# Editing an antibody against a ribbon-helix-helix domain antitoxin

The target was a ribbon-helix-helix domain protein from Peptoniphilaceae, the antitoxin component of a toxin-antitoxin system. The binding site spanned helices and neighboring loops, mixing hydrophobic side chains with charged and polar ones.

Target sequence, possibly one domain of the protein: MDKEKTIDIIAKDMSISKEDAQRMYENIGSFSDILKKAVVGYFNGERKNYSYKGVSIKDIMEKENASYLNAIFSMDLLMKNPEILQFYDKFTFKKDRVIGKND

Starting antibody Fv: VH: EVQLVESGGGLVQPGGSLRLSCAASGFDVSGAFIHWVRQAPGKGLEWVASINTNLDLISYADSVKGRFTISADTSKNTAYLQMNSLRAEDTAVYYCARKTLEFGSFRIRFDFRGFDYWGQGTLVTVSS VL: DIQMTQSPSSLSASVGDRVTITCRASQSIYNFLAWYQQKPGKAPKLLIYSASKLQSGVPSRFSGSRSGTDFTLTISSLQPEDFATYYCQQALQRPYTFGQGTKVEIK

Residues are numbered sequentially along each chain, with VH and VL marking the antibody's. All structures and binding outcomes were computed, and none was measured. A script made each mutant from the baseline, the best design up to that point.

## Arginine in place of VL Tyr30

VL Tyr30 lay against target Asn27 and hydrogen-bonded to it. Arginine in its place was flagged for a predicted loss of affinity, so tyrosine stayed. The mutant could not be placed reliably, but a flexible, charged chain may have been a poor substitute for a ring that both packed and bonded.

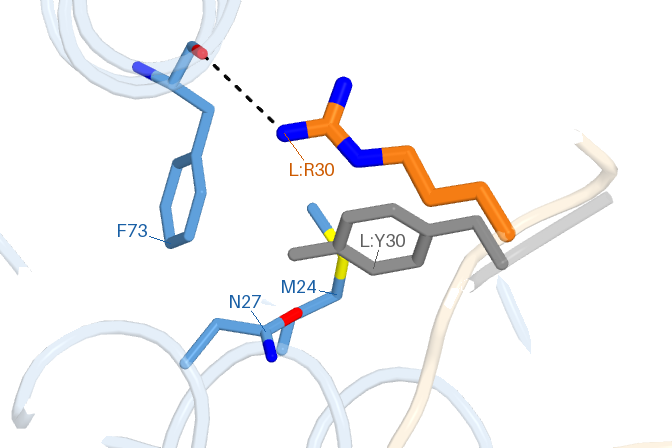
Arginine (orange) in place of VL Tyr30 (gray), with target Met24, Asn27 and Phe73 in blue. Each close-up shows one of several predicted models, with close polar atoms joined by dashes; the text counts only contacts that most of the models share.

## VH Arg33, Tyr103 and His110 together

This mutant put arginine in place of VH Phe33, tyrosine in place of VH Phe103 and histidine in place of VH Phe110. On the target, the first ring had touched Pro82 and Glu83, the second Lys63 and Phe87, and the third Glu64, Ile84 and Phe87.

With these edits, predicted binding ranked below the baseline, and all were dropped. No dependable structure emerged. Making three hydrophobic contacts more polar may have hurt, though no single edit could be blamed.

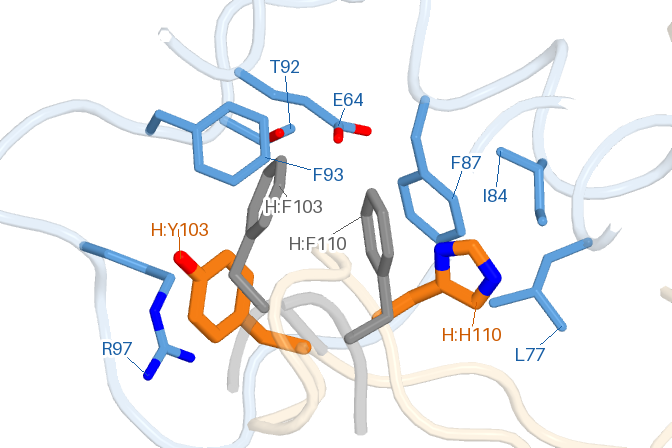
Histidine in place of VH Phe110 and tyrosine in place of VH Phe103, with target Glu64, Ile84 and Phe87.

## Proline in place of VH Arg107

VH Arg107 touched target Ile16 and formed a salt bridge with target Asp20. Introducing proline brought an improvement in predicted binding, and this became the baseline.

Proline rested on target Met24, while neighboring VH Phe106 gained contacts with target Met14 and Ile16. Proline restricts the backbone, and it may have shaped the loop for hydrophobic packing worth more than the salt bridge.

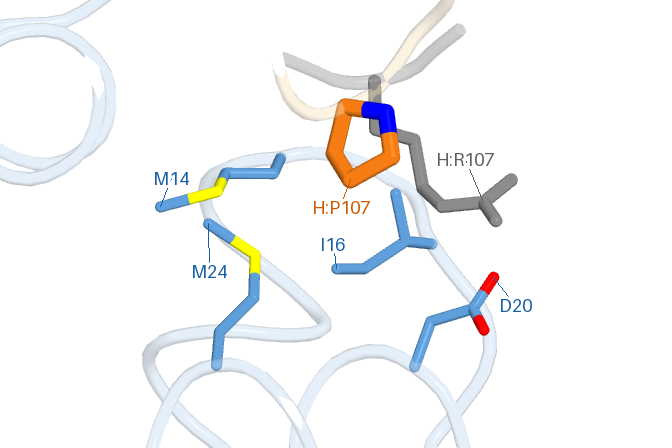
Proline in place of VH Arg107, with target Met14, Ile16, Asp20 and Met24.

## Tyrosine in place of VH Phe110

VH Phe110 sat against target Glu64, Ile84 and Phe87. When it came to tyrosine here, modelled binding was essentially unaffected, and phenylalanine stayed. Tyrosine hydrogen-bonded to target Glu64 and contacted target Leu77, Ile84 and Phe87. The new bond perhaps only repaid the cost of taking a hydroxyl out of water.

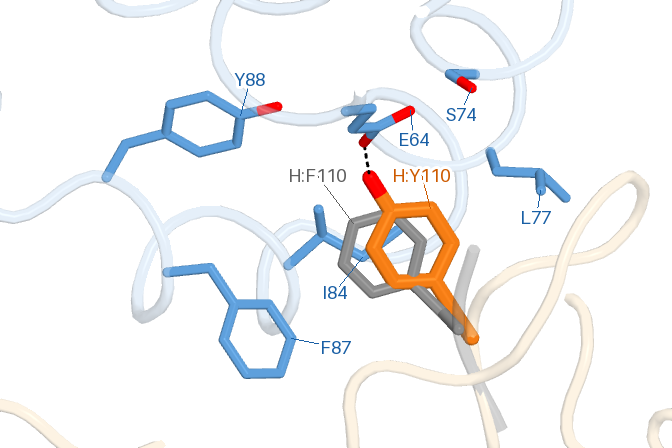
Tyrosine in place of VH Phe110, with target Glu64, Leu77, Ile84 and Phe87.

## VH Tyr103, VH Tyr106 and VL Lys30 together

Tyrosines went in place of VH Phe103, which touched target Lys63, Glu64 and Phe87, and VH Phe106, which touched target Met14 and Ile16. Lysine went in place of VL Tyr30, a partner of target Met24 and Asn27.

The prediction flagged a large affinity loss, and the baseline stood. Three aromatic contacts may have been disturbed, but there was no trustworthy pose, and the edits' effects could not be separated.

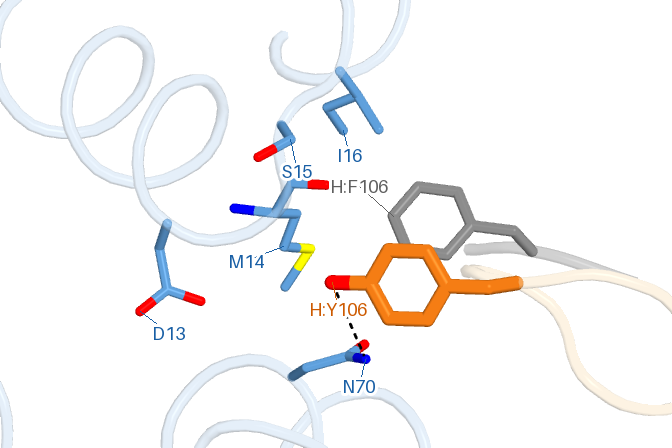
Tyrosine in place of VH Phe106, with target Met14, Ile16 and Asn70.

## Serine in place of VH Thr53

VH Thr53, in CDR-H2, had no lasting contact with the target. With serine, the mutant ranked alongside the baseline in predicted binding and was not kept. Serine had no consistent partner either, probably explaining the result, although a hydrogen bond from VH Lys99 to target Asn81 disappeared.

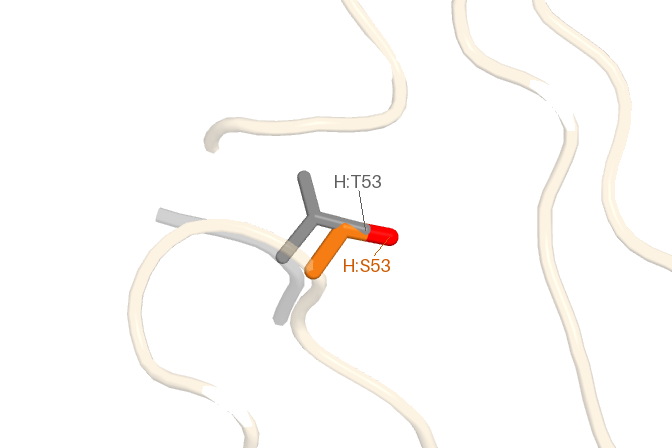
Serine in place of VH Thr53, with no target residue near enough to draw.

## VH Lys55, VH Gly107 and VL Ile94 together

This mutant carried lysine in place of VH Leu55, glycine in place of VH Pro107 and isoleucine in place of VL Arg94. The leucine had touched target Leu85 and Phe91, the proline had touched target Met24, and the arginine had paired with target Glu83.

Introducing all three gave a steep decline in computed binding, so none was retained. The binding geometry was uncertain. A charge on a hydrophobic patch, a looser loop and a missing salt bridge were all plausible contributors.

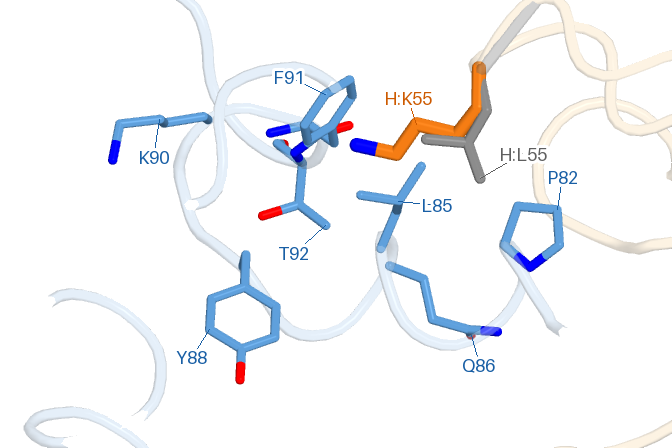
Lysine in place of VH Leu55, laid onto the earlier design's pose, with target Pro82, Leu85 and Phe91.

## VH Tyr101, VH His112 and VL Trp93 together

Tyrosine went in place of VH Leu101, which contacted target Glu83, Ile84 and Phe87, and histidine in place of VH Phe112, which contacted target Leu77, Asn81 and Ile84. Tryptophan went in place of VL Gln93, beside target Lys80.

For this combination, predicted binding suffered badly, and the baseline was unchanged. With no reliable structure, crowding and added polarity around target Ile84 were only possible explanations.

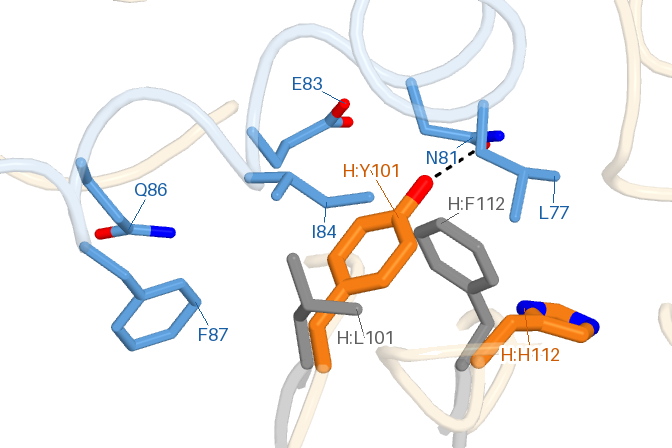
Tyrosine in place of VH Leu101 and histidine in place of VH Phe112, with target Leu77, Ile84 and Phe87.

## Proline in place of VH Arg109

VH Arg109 leaned on target Glu64 and hydrogen-bonded to its backbone. Proline here was flagged for a predicted drop in affinity and was set aside. The pose was unresolved. Proline cannot donate that hydrogen bond, and in this baseline perhaps nothing compensated.

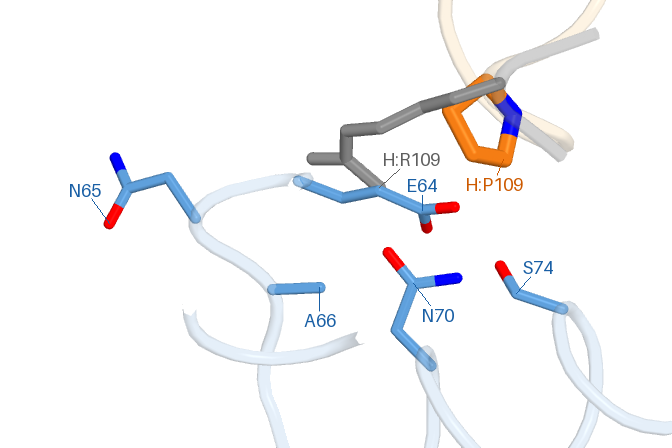
Proline in place of VH Arg109, with target Glu64 and Asn70.

## Proline in place of VL Gln93

VL Gln93 rested against target Lys80. With proline there, expected binding fell below the baseline, so glutamine remained. No convincing pose showed why, but proline may have distorted CDR-L3, whose adjacent residues bonded to target Asn81 and Glu83.

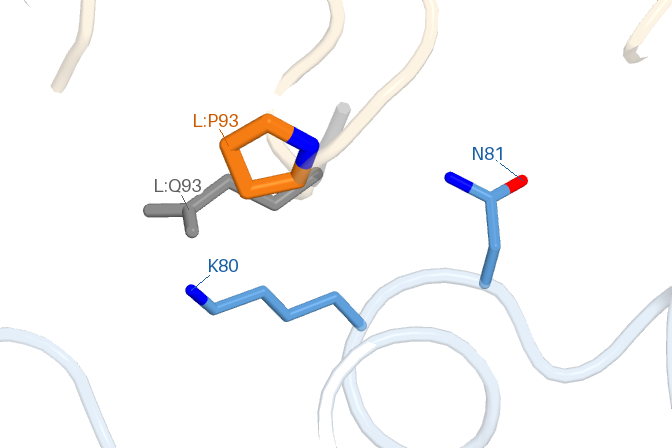
Proline in place of VL Gln93, with target Lys80 and Asn81.

## Histidine in place of VL Ser28

VL Ser28 hydrogen-bonded to target Asn27 and the backbone of target Arg23. Introducing histidine produced no real shift in predicted binding, and serine stayed. Histidine traded those bonds for packing against target Arg23, while VL Tyr30 stopped packing against target Asn27. The gains and losses may have cancelled.

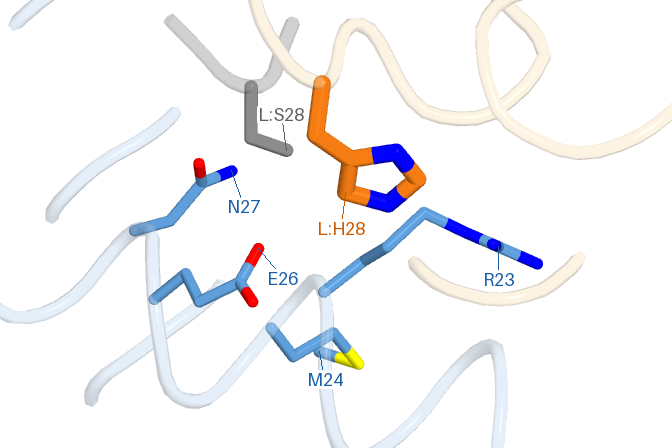
Histidine in place of VL Ser28, with target Arg23 and Asn27.

## Tyrosine in place of VL Leu92

VL Leu92 met the target through just a backbone hydrogen bond to Asn81. As for tyrosine in its place, modelled binding improved, and the edit joined the baseline.

Tyrosine kept the backbone bond, lay against target Leu77 and Lys80, and hydrogen-bonded to target Asn27, Asp76 and Lys80. Its longer, hydroxyl-tipped side chain probably suited a spot where hydrophobic surface bordered polar groups.

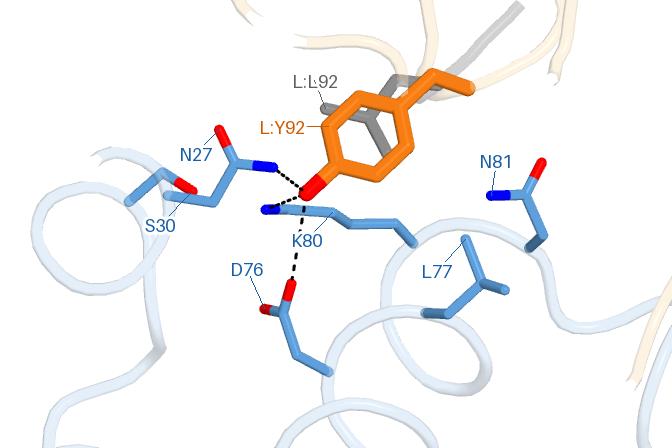
Tyrosine in place of VL Leu92, with target Asn27, Asp76, Leu77, Lys80 and Asn81.

## Arginine in place of VH Phe103

In this baseline, VH Phe103 lay against target Glu64. Arginine here was flagged for a predicted affinity gain and was carried forward.

It formed a salt bridge with target Glu64 and touched target Phe87, suggesting that arginine could serve both the acid and the ring. Nearby, VH Arg109 gained a bond to target Asn70, and VH Phe110 exchanged target Glu64 for Leu77. Losses included the bond from VL Tyr92 to target Lys80.

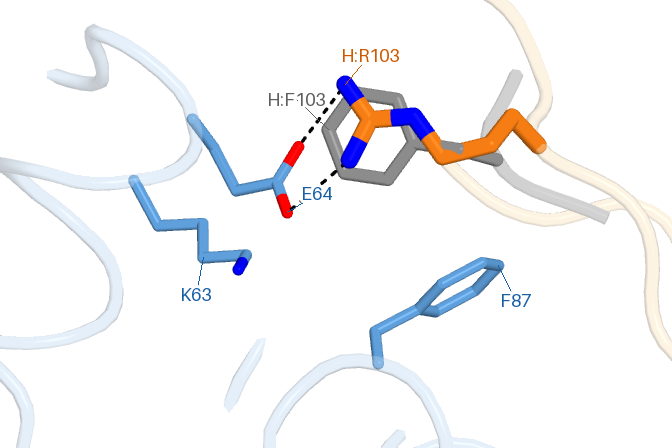
Arginine in place of VH Phe103, with target Lys63, Glu64 and Phe87.

## Leucine in place of VH Phe33

VH Phe33, in CDR-H1, covered target Pro82 and Glu83. With leucine, computed binding ranked level with the baseline, which was retained. Leucine kept only the Glu83 contact. New CDR-H2 interactions may have compensated, including a salt bridge from VH Asp56 to target Lys94.

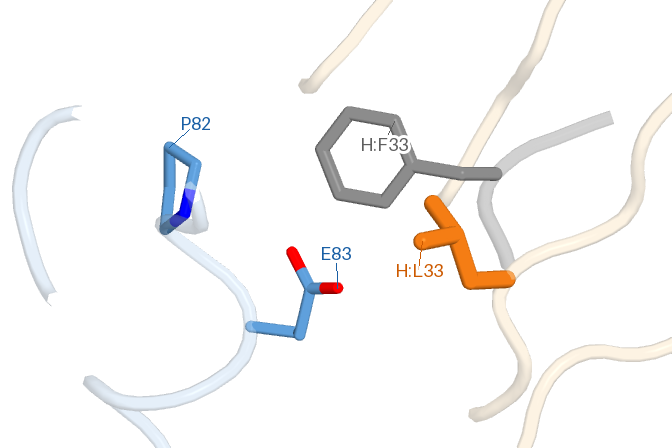
Leucine in place of VH Phe33, with target Pro82 and Glu83.

## VH Val101, Pro109 and Leu112 together

This CDR-H3 mutant put valine in place of VH Leu101, proline in place of VH Arg109 and leucine in place of VH Phe112. On the target, the original leucine had touched Glu83, Ile84 and Phe87, and the phenylalanine Leu77, Asn81 and Ile84. The arginine had touched target Glu64 and bonded to target Asn70.

Introducing the trio yielded an improvement in predicted binding, and all three entered the baseline. Valine kept its predecessor's partners, proline kept target Glu64, and the new leucine kept target Leu77 and Asn81. VH Ile108 and Phe110 regained contact with target Met24 and Glu64, respectively.

Smaller hydrophobic residues may have let the loop settle differently, though no edit could be credited individually. The same proline had lowered predicted binding on an earlier baseline, so either its effect depended on context or its companions outweighed it.

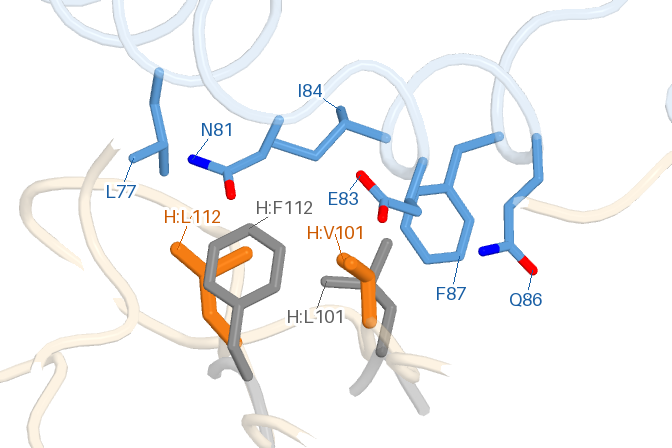
Valine in place of VH Leu101 and leucine in place of VH Phe112, with target Leu77, Ile84 and Phe87.

## Arginine in place of VL Tyr96

VL Tyr96 hydrogen-bonded to target Asn81. In the case of arginine here, predicted binding suffered, and tyrosine stayed.

Arginine preserved that bond, and VH Lys99 gained a salt bridge with target Glu83. However, VH His35 and Leu55 lost hydrogen bonds to target Glu83 and Lys53, respectively, and VH Val101 lost contact with target Ile84. The long, charged chain probably unsettled its surroundings.

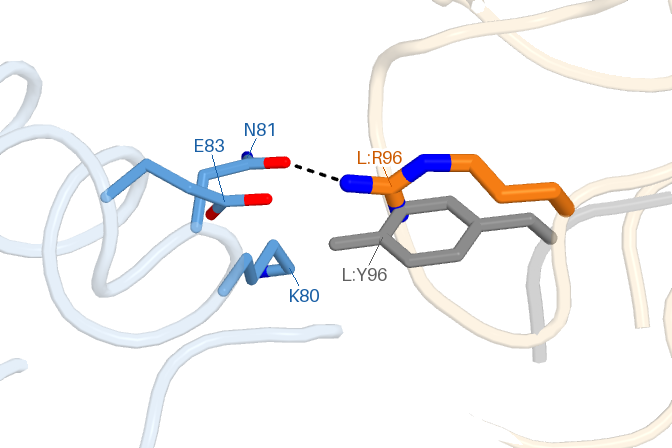
Arginine in place of VL Tyr96, with target Lys80, Asn81 and Glu83.

## Glutamate in place of VH Lys99

VH Lys99 also hydrogen-bonded to target Asn81. Glutamate here was flagged for a loss of modelled affinity, so lysine remained. Glutamate gave up the bond and sat against target Glu83, where the like charges probably repelled. The VH His35 and Leu55 hydrogen bonds vanished here too, as did the contact between VH Ile108 and target Met24.

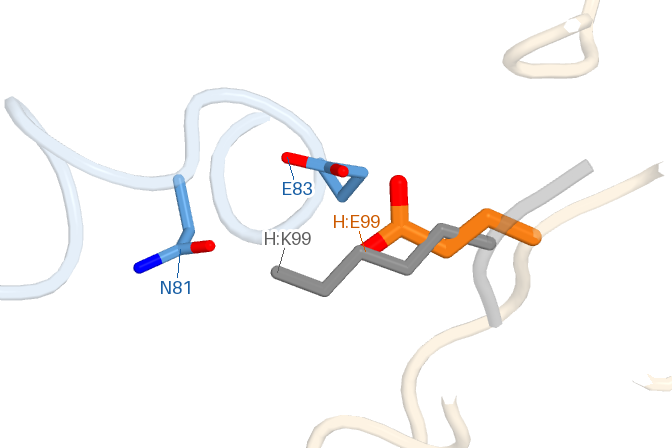
Glutamate in place of VH Lys99, with target Asn81 and Glu83.

## The resulting design

The best design combined VH Val101, Arg103, Pro107, Pro109 and Leu112 with VL Tyr92. Its predicted binding ranked far above the starting antibody's, with moderate confidence in the modelled interface.

Final sequence: VH: EVQLVESGGGLVQPGGSLRLSCAASGFDVSGAFIHWVRQAPGKGLEWVASINTNLDLISYADSVKGRFTISADTSKNTAYLQMNSLRAEDTAVYYCARKTVERGSFPIPFDLRGFDYWGQGTLVTVSS VL: DIQMTQSPSSLSASVGDRVTITCRASQSIYNFLAWYQQKPGKAPKLLIYSASKLQSGVPSRFSGSRSGTDFTLTISSLQPEDFATYYCQQAYQRPYTFGQGTKVEIK

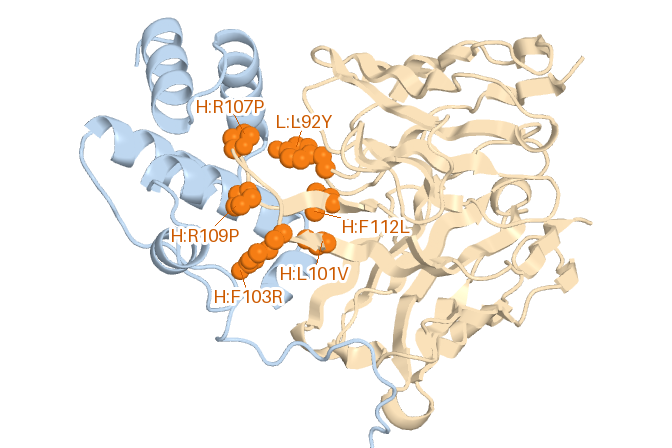
The whole final complex, with the target pale blue, the binder pale orange and side chains that differ from the start as orange spheres.

## What this target wants from a binder

The predictions favored hydrophobic cover over target Leu77, Ile84 and Phe87, supplied by a ring at VH 110 and smaller aliphatic residues at VH 101 and 112. They also favored proline at VH 107, which ended up beside VH Phe106 on target Met14 and Ile16.

Around these patches, they preferred side chains that could both pack and bond: arginine at VH 103 for target Glu64, tyrosine at VL 92 for target Asp76 and Leu77, and tyrosine at VL 30 for target Asn27. VH Lys99 and VL Tyr96 held target Asn81, while VH His35 and VL Arg94 met target Glu83.

The predictions disfavored an acid beside target Glu83, arginine at VL 30 or 96, and proline at VL 93. Combinations that made several hydrophobic contacts more polar also fared poorly, although the cost of each edit within them remained unknown.